# Engineering a nanobody against a Psychroflexus porin family protein

The target is a porin family protein from Psychroflexus, and the sequence used here may represent one domain of it. Its binding site is built mainly from strands and loops, with aromatic side chains lying among acidic and other polar ones.

Target sequence: MKYTTALVIIFLTFLSPGTIAQEQNSTLEYGAKFGLSISEFKGAENLKSLRSTFTAGLISEYSLTEKYALQLELLYSRQGSTNRGNEQGSYFEDSVNLNYFNLPILGKYYINKGLAFELGPQFGYLVNATYESKQAENSNKINVDDDFEKLDMSISAGISYKTDWGFLVGARYSLGLNNINDGFNFESSNLNNAVFQLYFGYLIK

The binder is a nanobody, a single antibody domain with three binding loops, CDR1 to CDR3.

Starting sequence: DVQLQESGGGLVQAGGSLRLSCAASGSINSFLRTGWWRQAPGKEREFVARINRADDTELADSVKGRFTISIDSAENTLALQMNRLKPEDTAVYYCFAWRFQNYWGQGTQVTVSS

A model of the two together, with the target as the first chain:
């Protein structure tokens, strides 16, 4: 928690006009991003239904060479999964909703001037978690923050296309590497986030 | 390793009552959904009752009004109170729990004599 606050402060300091103000260097681009996401959990039984979600936030890209760049993002991301089942004619739907601040740190390789591959780690901090249950016509929602690890570490890979005027579009898959199931009171099965994202954004120089 | 253990089964006269309990190797409140199923001789396993962590309950039509499912946090157990028992309630009763994986108990026999 203390380290997350420090990281946000450091990130905001680097993005402040005072840090990069007056610079017309074309090697640094920054802007905003919005993505539509499909998420699930890997390793769970009966939790195979995809959940449509979104992500949004700030991105920056620093060009290292004509072909290589480093991209740093700070995203708010809604993730999770849905469990739908039928217990002999008694239908139910459970949704587990996880909200994260995500920090992707990606290397980009430009195949040509617009098209790039991206790859790198993503560090997520759980803001809150909820469990929503629907049985017949009833729907109840409870907080389950304590059932999940705060830290989500994942690997992200994807492709993107950036235009000359700064429009960005891409697809990304992020796969969690650590078990987020915090079941201290019984042996926990591996549970990993998995998110597919279609995104667009706009970068300025 | 998650283990569920049923208790409280036995022989009871028709019209009587019986209370089943299910203990987990950890906290029962760690599960998102728990419940009871039963299997009578010569029949397939059938749903009896379930309860989730938000205290939403669902009971099979055959037991509505007679059975009550609850979580006893003080005893760390899932309970099934069975009242006005009938011979057709005779079965092995299984505790069920879900937290991203399915967990089943080994079962406890309930026999209702006429």
């Amino acid at each position: 928690m203390k380290y997350t606050t420090a990281l946000v402060i450091i990130f905001l300091t680097f993005l402040s006009p005072g840090t990069i103000a007056q610079e017309q260097n074309s090697t640094l681009e920054y802007g905003a991003k919005f993505g539509l996401s499909i998420s699930e959990f890997k390793g769970a039984e009966n939790l195979k239904s995809l959940r449509s979600t979104f992500t949004a936030g700030l991105i920056s890209e620093y060009s290292l060479t004509e072909k290589y760049a480093l991209q740093l993002e700070l995203l708010y991301s809604r993730q999770g999964s849905t469990n739908r089942g039928n217990e002999q004619g008694s239908y139910f739907e459970d949704s587990v909703n996880l909200n994260y601040f995500n920090l992707p740190i990606l290397g980009k390789y430009y195949i040509n001037k617009g098209l790039a591959f991206e790859l790198g780690p993503q560090f997520g901090y759980l803001v809150n978690a909820t469990y929503e249950s629907k049985q017949a016509e009833n729907s109840n929602k409870i907080n389950v923050d304590d059932d999940f690890e705060k830290l989500d570490m994942s690997i992200s890979a994807g492709i993107s296309y950036k235009t000359d005027w700064g429009f960005l579009v891409g697809a990304r898959y992020s796969l969690g590497l650590n078990n987020i199931n915090d079941g201290f009171n019984f042996e926990s099965s591996n549970l990993n986030n998995a998110v597919f994202q279609l995104y667009f954004g706009y970068l300025i120089k | 390793d998650v283990q569920l253990q049923e208790s409280g089964g036995g022989l009871v006269q028709a019209g009587g009552s019986l209370r089943l309990s299910c203990a987990a190797s950890g906290s029962i409140n760690s599960f998102l959904r728990t419940g009871w199923w039963r299997q009578a001789p010569g029949k397939e396993r059938e749903f009896v009752a379930r309860i989730n962590r938000a205290d939403d309950t669902e009971l099979a039509d055959s037991v509505k009004g007679r059975f009550t499912i609850s979580i006893d946090s003080a005893e760390n157990t899932l309970a099934l109170q069975m009242n006005r028992l009938k011979p057709e309630d005779t079965a092995v009763y299984y505790c069920f729990a879900w937290r991203f994986q399915n967990y089943w108990g080994q079962g406890t026999q309930v026999t209702v004599s006429s």

Residues are numbered sequentially along each chain, not by an antibody convention. All structures and binding outcomes here are computed predictions, and none has been measured. Each step mutates the parent sequence, meaning the best design up to that point.

## Step 1. Phe100Tyr

Phe100Tyr adds a hydroxyl to a CDR3 ring that nestles among the target's Phe41, Ala44, Leu47, Phe148, Asn181 and Leu191. The mutation is predicted to weaken binding greatly.

The variant cannot be placed reliably on the target, so its contacts are unknown. A likely explanation is that this mostly nonpolar pocket offers a buried hydroxyl little in return for the water it loses. Phe100 stays.

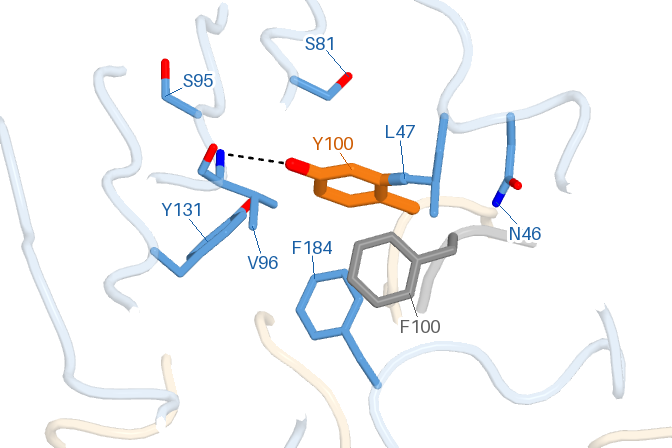
Phe100Tyr, with the old side chain in gray, the new one in orange and target residues including Leu47, Ser81 and Val96 in blue. Here and below, any dashes link polar atoms that lie close in one sampled model; the text follows the consensus of the predictions, so the two can differ.

## Step 2. Arg53Pro

Arg53Pro replaces a CDR2 arginine that lies against target Ile142 and forms a salt bridge with target Asp147. Once it is introduced, the nanobody becomes a weaker predicted binder.

Proline keeps the Ile142 contact and makes a backbone hydrogen bond to target Asn140, but the salt bridge disappears, as do several contacts with target Gln88 and Ser90. Both the lost charge and proline's restricted backbone may contribute. Arg53 stays.

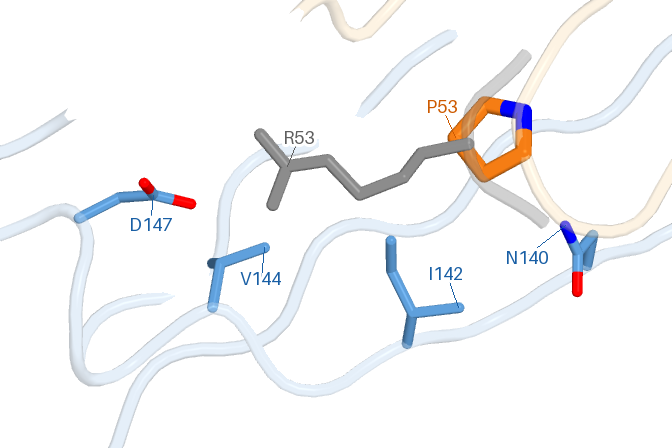
Arg53Pro beside target Asn140, Ile142, Val144 and Asp147.

## Step 3. Trp98Lys

Trp98Lys alters a CDR3 residue that rests on target Leu47 and Asn83 and hydrogen-bonds to the backbone of target Glu45. Against the parent sequence, the variant loses heavily on predicted affinity.

No dependable binding geometry emerges. A flexible, charged chain is probably a poor substitute for the broad packing surface of an indole ring. Trp98 is retained.

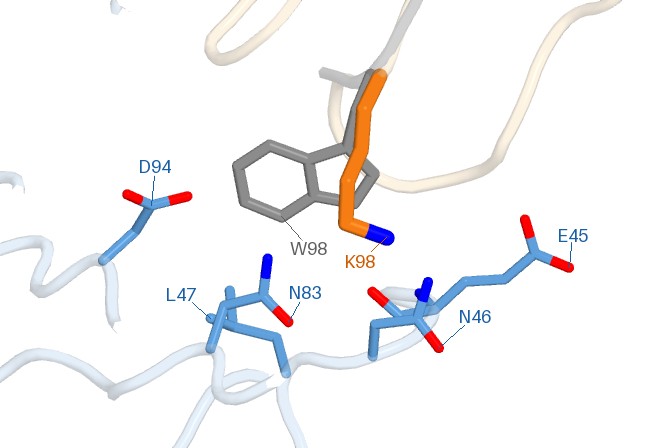
Trp98Lys, laid onto the parent's pose, with target Glu45, Leu47 and Asn83.

## Step 4. Arg99Trp

Arg99Trp changes the next CDR3 position, where arginine forms a salt bridge with target Asp147, hydrogen-bonds to its backbone and to target Asn181, and touches target Phe186. Of the parent sequence and the variant, the better predicted binder is the variant.

Tryptophan keeps a hydrogen bond to Asn181 and lies against target Asp147, Phe148 and Asn181. Elsewhere, hydrogen bonds form to target Tyr131, Ser133 and Ser189, while binder Trp98 and Asn102 give up some contacts. A large ring at the edge of the nonpolar pocket appears to be worth more than the salt bridge. Arg99Trp is carried forward.

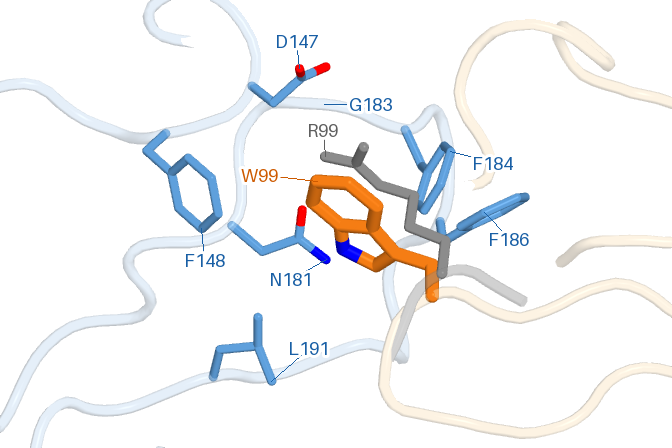
Arg99Trp among target Asp147, Phe148, Asn181 and Phe186.

## Step 5. Phe100Leu

Phe100Leu puts a smaller, aliphatic side chain in place of the CDR3 ring, which now contacts target Phe41, Ala44, Val96 and Leu191. The mutation sharply weakens predicted binding.

Leucine preserves the backbone hydrogen bond with target Glu45 but, of those four packing partners, reaches only Leu191. Nonpolar character alone seems insufficient: the side chain must also match the pocket's shape. Phe100 is kept.

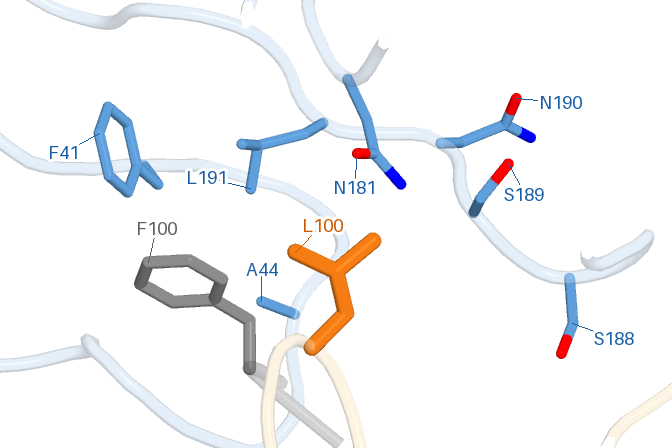
Phe100Leu near target Phe41, Ala44 and Leu191.

## Step 6. Leu32Asp, Glu58Met and Tyr103Arg

This step combines Leu32Asp in CDR1, Glu58Met in CDR2 and Tyr103Arg in CDR3. Leu32 rests on target Tyr131, Glu58 grazes target Ser90 and Gln135, and Tyr103 hydrogen-bonds to target Ser189. With all three introduced, the nanobody is predicted to become a much weaker binder.

The nanobody shifts on the site. Asp32 hydrogen-bonds to Tyr131 but sits close to the negatively charged target Asp94. Met58 meets target Gln88, and Arg103 only brushes target Glu45. Repulsion between the aspartates is a plausible cause, although the three effects cannot be separated. None of the mutations is kept.

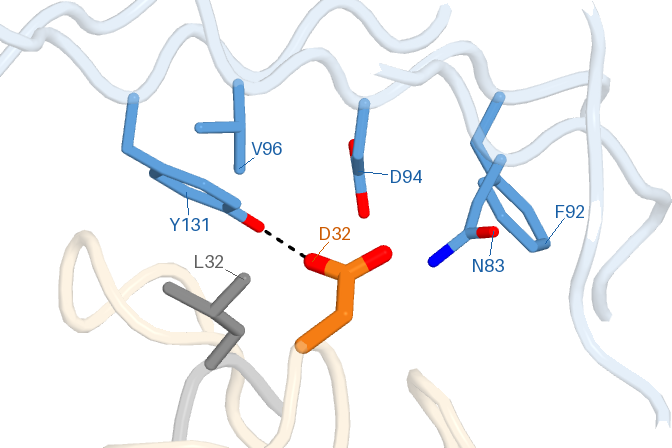
Leu32Asp with target Asp94, Val96 and Tyr131.

## Step 7. Ser30Arg, Thr34Met and Glu58Phe

Ser30Arg and Thr34Met in CDR1 come together with Glu58Phe in CDR2. Ser30 makes slight contact with target Phe184, Thr34 has no consistent partner on the target, and Glu58 grazes target Ser90 and Gln135. Against the parent sequence, the variant wins on predicted affinity.

Arg30 forms a salt bridge with target Asp147, hydrogen-bonds to the backbone of target Gly183 and lies along Phe184. Phe58 covers target Glu87 and Ser90, while Met34 still makes no lasting target contact. Some framework contacts with target Glu87 and Gln88 are lost. The new charge pair and ring packing may outweigh those losses, but no single mutation can be credited. All three enter the parent sequence.

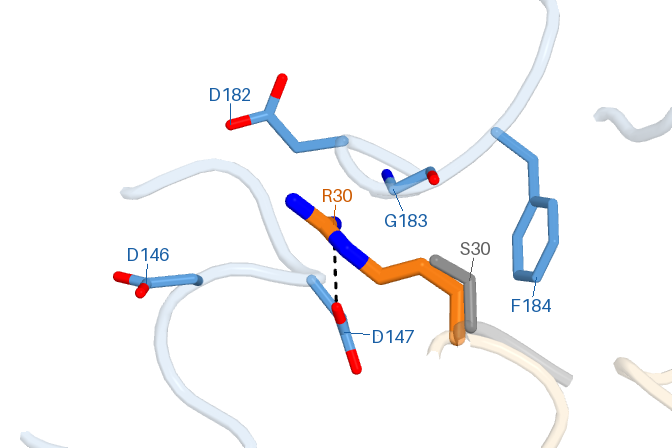
Ser30Arg beside target Asp147, Gly183 and Phe184.

## Step 8. Phe31Leu, Asp56Glu and Trp99Arg

Phe31Leu, Asp56Glu and Trp99Arg change one residue in each loop. Phe31 contacts target Phe184, Asp56 hydrogen-bonds to target Asn140, and Trp99 lies against target Asp147, Phe148, Asn181 and Phe184. Of the two designs, the parent sequence is expected to bind better.

Leu31 scarcely reaches target Phe186, and Glu56 behaves much as aspartate does. Arg99 forms salt bridges with target Asp147 and Glu187 but no longer contacts Phe148 or Phe184. The result agrees with step 4 in suggesting that ring packing matters more than charge at position 99, though the other mutations may share the cost. The parent sequence is unchanged.

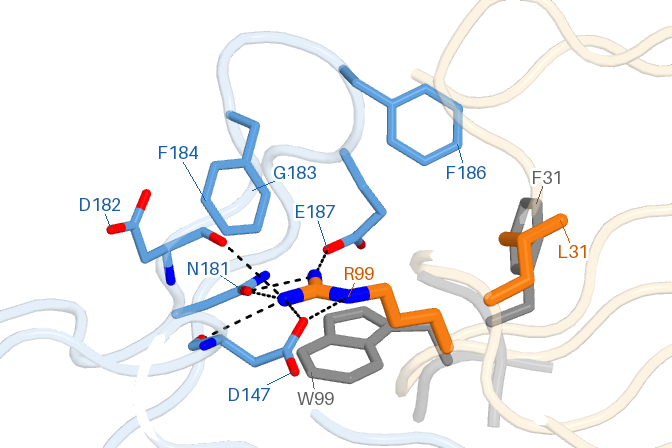
Trp99Arg and Phe31Leu with target Asp147, Phe184, Phe186 and Glu187.

## Step 9. Trp99Met

Trp99Met exchanges the same CDR3 indole, with its four packing partners and its hydrogen bond to target Asn181, for a flexible nonpolar chain. The mutation weakens computed binding.

Methionine retains only the packing against target Asp147. It probably lacks the breadth to span the neighboring residues, and its side chain cannot donate a hydrogen bond. Trp99 stays.

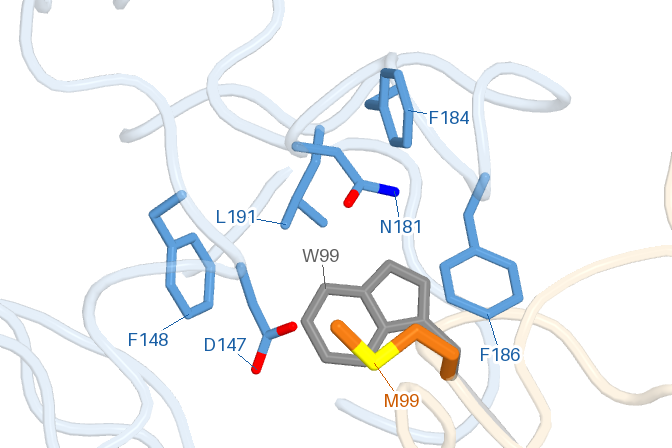
Trp99Met among target Asp147, Phe148, Asn181 and Phe184.

## Step 10. Arg30Gln, Arg33Asn and Asn102Tyr

Arg30Gln and Arg33Asn in CDR1 accompany Asn102Tyr in CDR3. Arg30 pairs with target Asp147, while Arg33 pairs with target Glu87 and Asp94 and rests on target Phe92. The backbone of Asn102 hydrogen-bonds to target Glu45. Once the mutations are introduced, the nanobody becomes a weaker predicted binder.

Its position shifts, bringing Gln30 against target Phe184 and Phe186, Asn33 into a hydrogen bond with target Tyr131, and Tyr102 onto Phe92. Losing three salt bridges to an acidic surface is a reasonable explanation, but each mutation's share is unknown. All three are discarded.

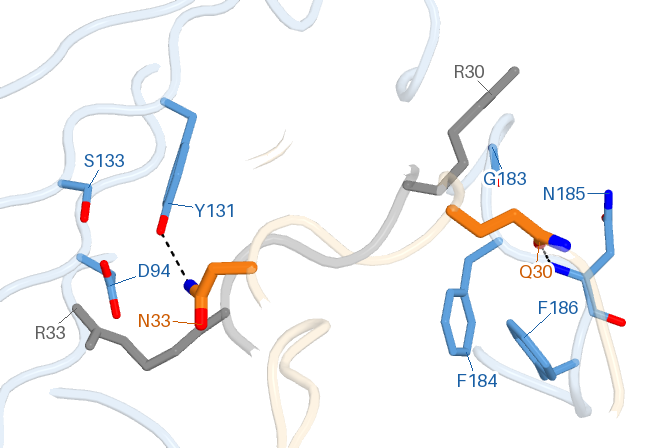
Arg30Gln and Arg33Asn near target Asp94, Tyr131, Phe184 and Phe186.

## Step 11. Leu32Phe

Leu32Phe enlarges a CDR1 residue that touches target Tyr131 and makes a backbone hydrogen bond to it. Against the parent sequence, the variant wins on modelled affinity.

Phenylalanine keeps both interactions and also reaches target Val96. Binder Trp98 now meets Val96 too, while binder Trp99 trades target Asp147 and Phe148 for Ser189 and Leu191. The larger ring probably fills nonpolar space between Tyr131 and Val96. Leu32Phe is carried forward.

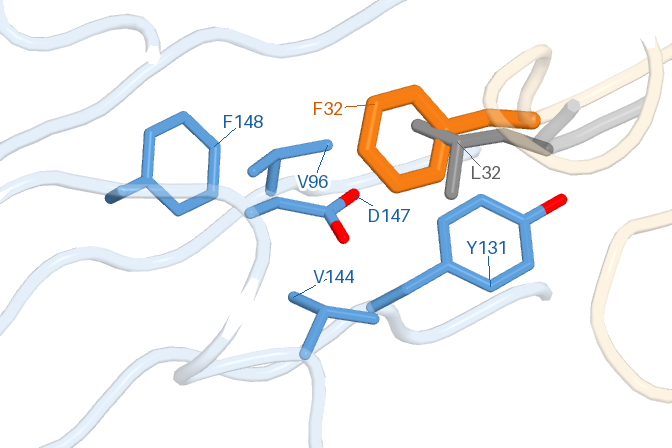
Leu32Phe with target Val96, Tyr131 and Phe148.

## Step 12. Phe32Val

Phe32Val places a short, branched side chain where the ring spans target Val96 and Tyr131. Of the two designs, the parent sequence is by far the better predicted binder.

Valine still touches Tyr131 but loses Val96 and the backbone hydrogen bond, and binder Asn52 loses its contacts with target Tyr131 and Ser133. Together with step 11, this suggests that position 32 needs a nonpolar side chain with enough reach. Phe32 is retained.

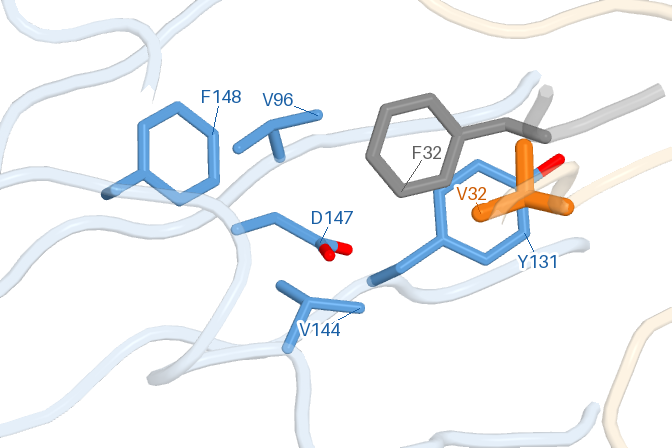
Phe32Val with target Val96, Tyr131 and Val144.

## Step 13. Tyr103Gly

Tyr103Gly removes a side chain at the end of CDR3 that, in this parent sequence, has no persistent contact with the target. The mutation is predicted to weaken binding severely.

Glycine makes no such contact either, so direct interactions do not explain the result. Nearby, binder Trp98 and Trp99 change partners. Tyrosine may support the loop's conformation, which the very flexible glycine could loosen. Tyr103 stays.

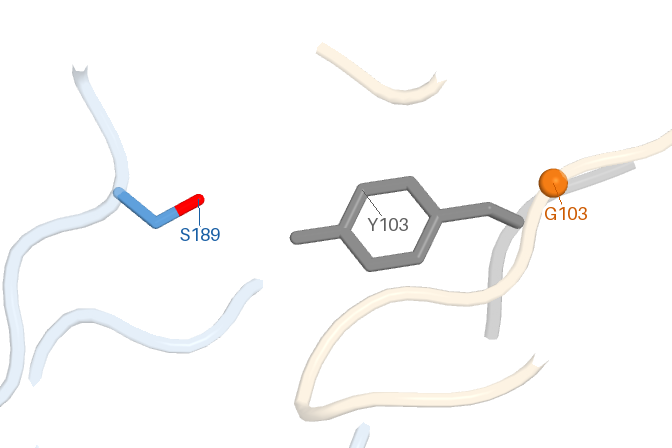
Tyr103Gly with target Ser189.

## Step 14. Gln101Arg

Gln101Arg lengthens and charges a CDR3 residue that just brushes target Gly43. With it introduced, the nanobody is predicted to bind about as tightly as before.

Arginine hydrogen-bonds to the Gly43 backbone and lies against target Gly43 and Glu45. These gains may be offset by the cost of ordering and desolvating a long, charged side chain. The parent sequence keeps Gln101.

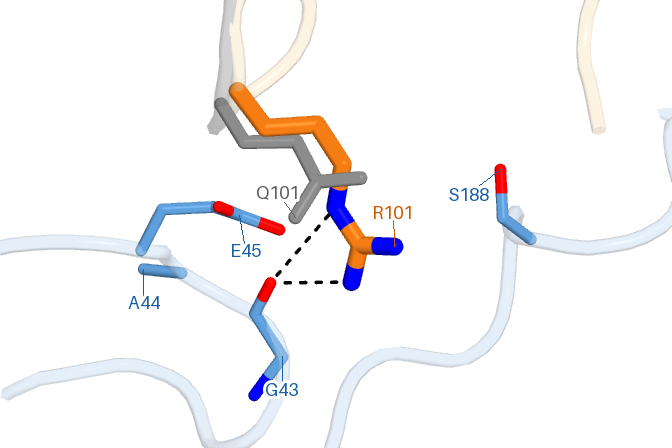
Gln101Arg beside target Gly43, Ala44 and Glu45.

## Step 15. Phe100Trp

Phe100Trp enlarges the CDR3 ring now surrounded by target Phe41, Ser81, Val96, Phe148 and Leu191. Against the parent sequence, the variant loses by a wide margin on predicted affinity.

Tryptophan exchanges Ser81 and Val96 for target Ala44 and Leu47 and makes backbone hydrogen bonds with target Glu45 and Asn46. Meanwhile, binder Trp98 loses Val96 and binder Trp99 loses target Asn181. Despite its many contacts, the bulkier ring probably sits differently in the pocket and displaces its neighbors. Phe100 is kept.

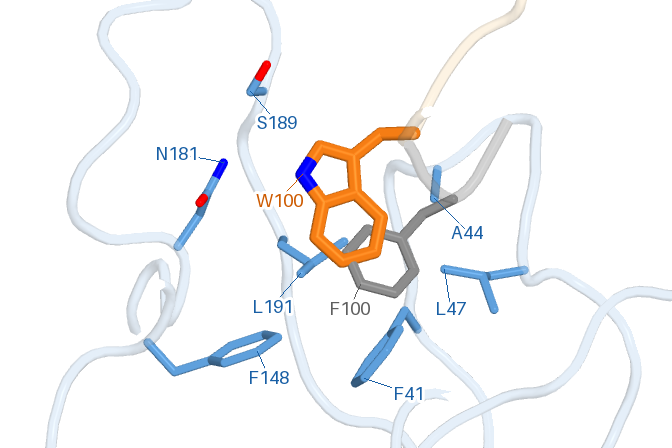
Phe100Trp among target Phe41, Ala44, Leu47, Phe148 and Leu191.

## The resulting design

The best design is the one from step 11, carrying Ser30Arg, Leu32Phe, Thr34Met, Glu58Phe and Arg99Trp. It is predicted to bind far better than the starting nanobody, and its interface is modelled with confidence.

Final sequence: DVQLQESGGGLVQAGGSLRLSCAASGSINRFFRMGWWRQAPGKEREFVARINRADDTFLADSVKGRFTISIDSAENTLALQMNRLKPEDTAVYYCFAWWFQNYWGQGTQVTVSS

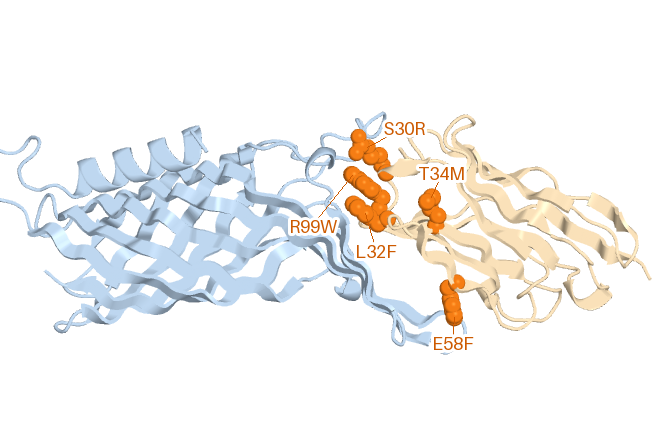
The whole final complex, with the target in pale blue, the binder in pale orange and the side chains that differ from the start as orange spheres.

## What this target wants from a binder

The predictions favor an aromatic core. Binder Phe100 occupies the pocket formed by target Phe41, Ser81, Val96, Phe148 and Leu191, where tyrosine, leucine and tryptophan all fare much worse. Beside it, tryptophan is preferred to lysine at binder position 98 and to arginine or methionine at 99. Phenylalanine at binder position 32 extends the core across target Val96 and Tyr131.

Around this core, the predictions favor positive charges facing the target's acids. Binder Arg30 and Arg53 pair with target Asp147, binder Arg33 with target Glu87 and Asp94, and binder Arg50 with Glu87. Binder Phe58 adds packing at the edge, although its benefit is seen only together with Arg30 and Met34.

The changes to avoid, on these predictions, are shrinking the core rings, altering Phe100, removing the salt bridges around the core and probably placing an acid near target Asp94. Binder Tyr103 is also best retained, since a residue can matter to predicted binding without steadily touching the target.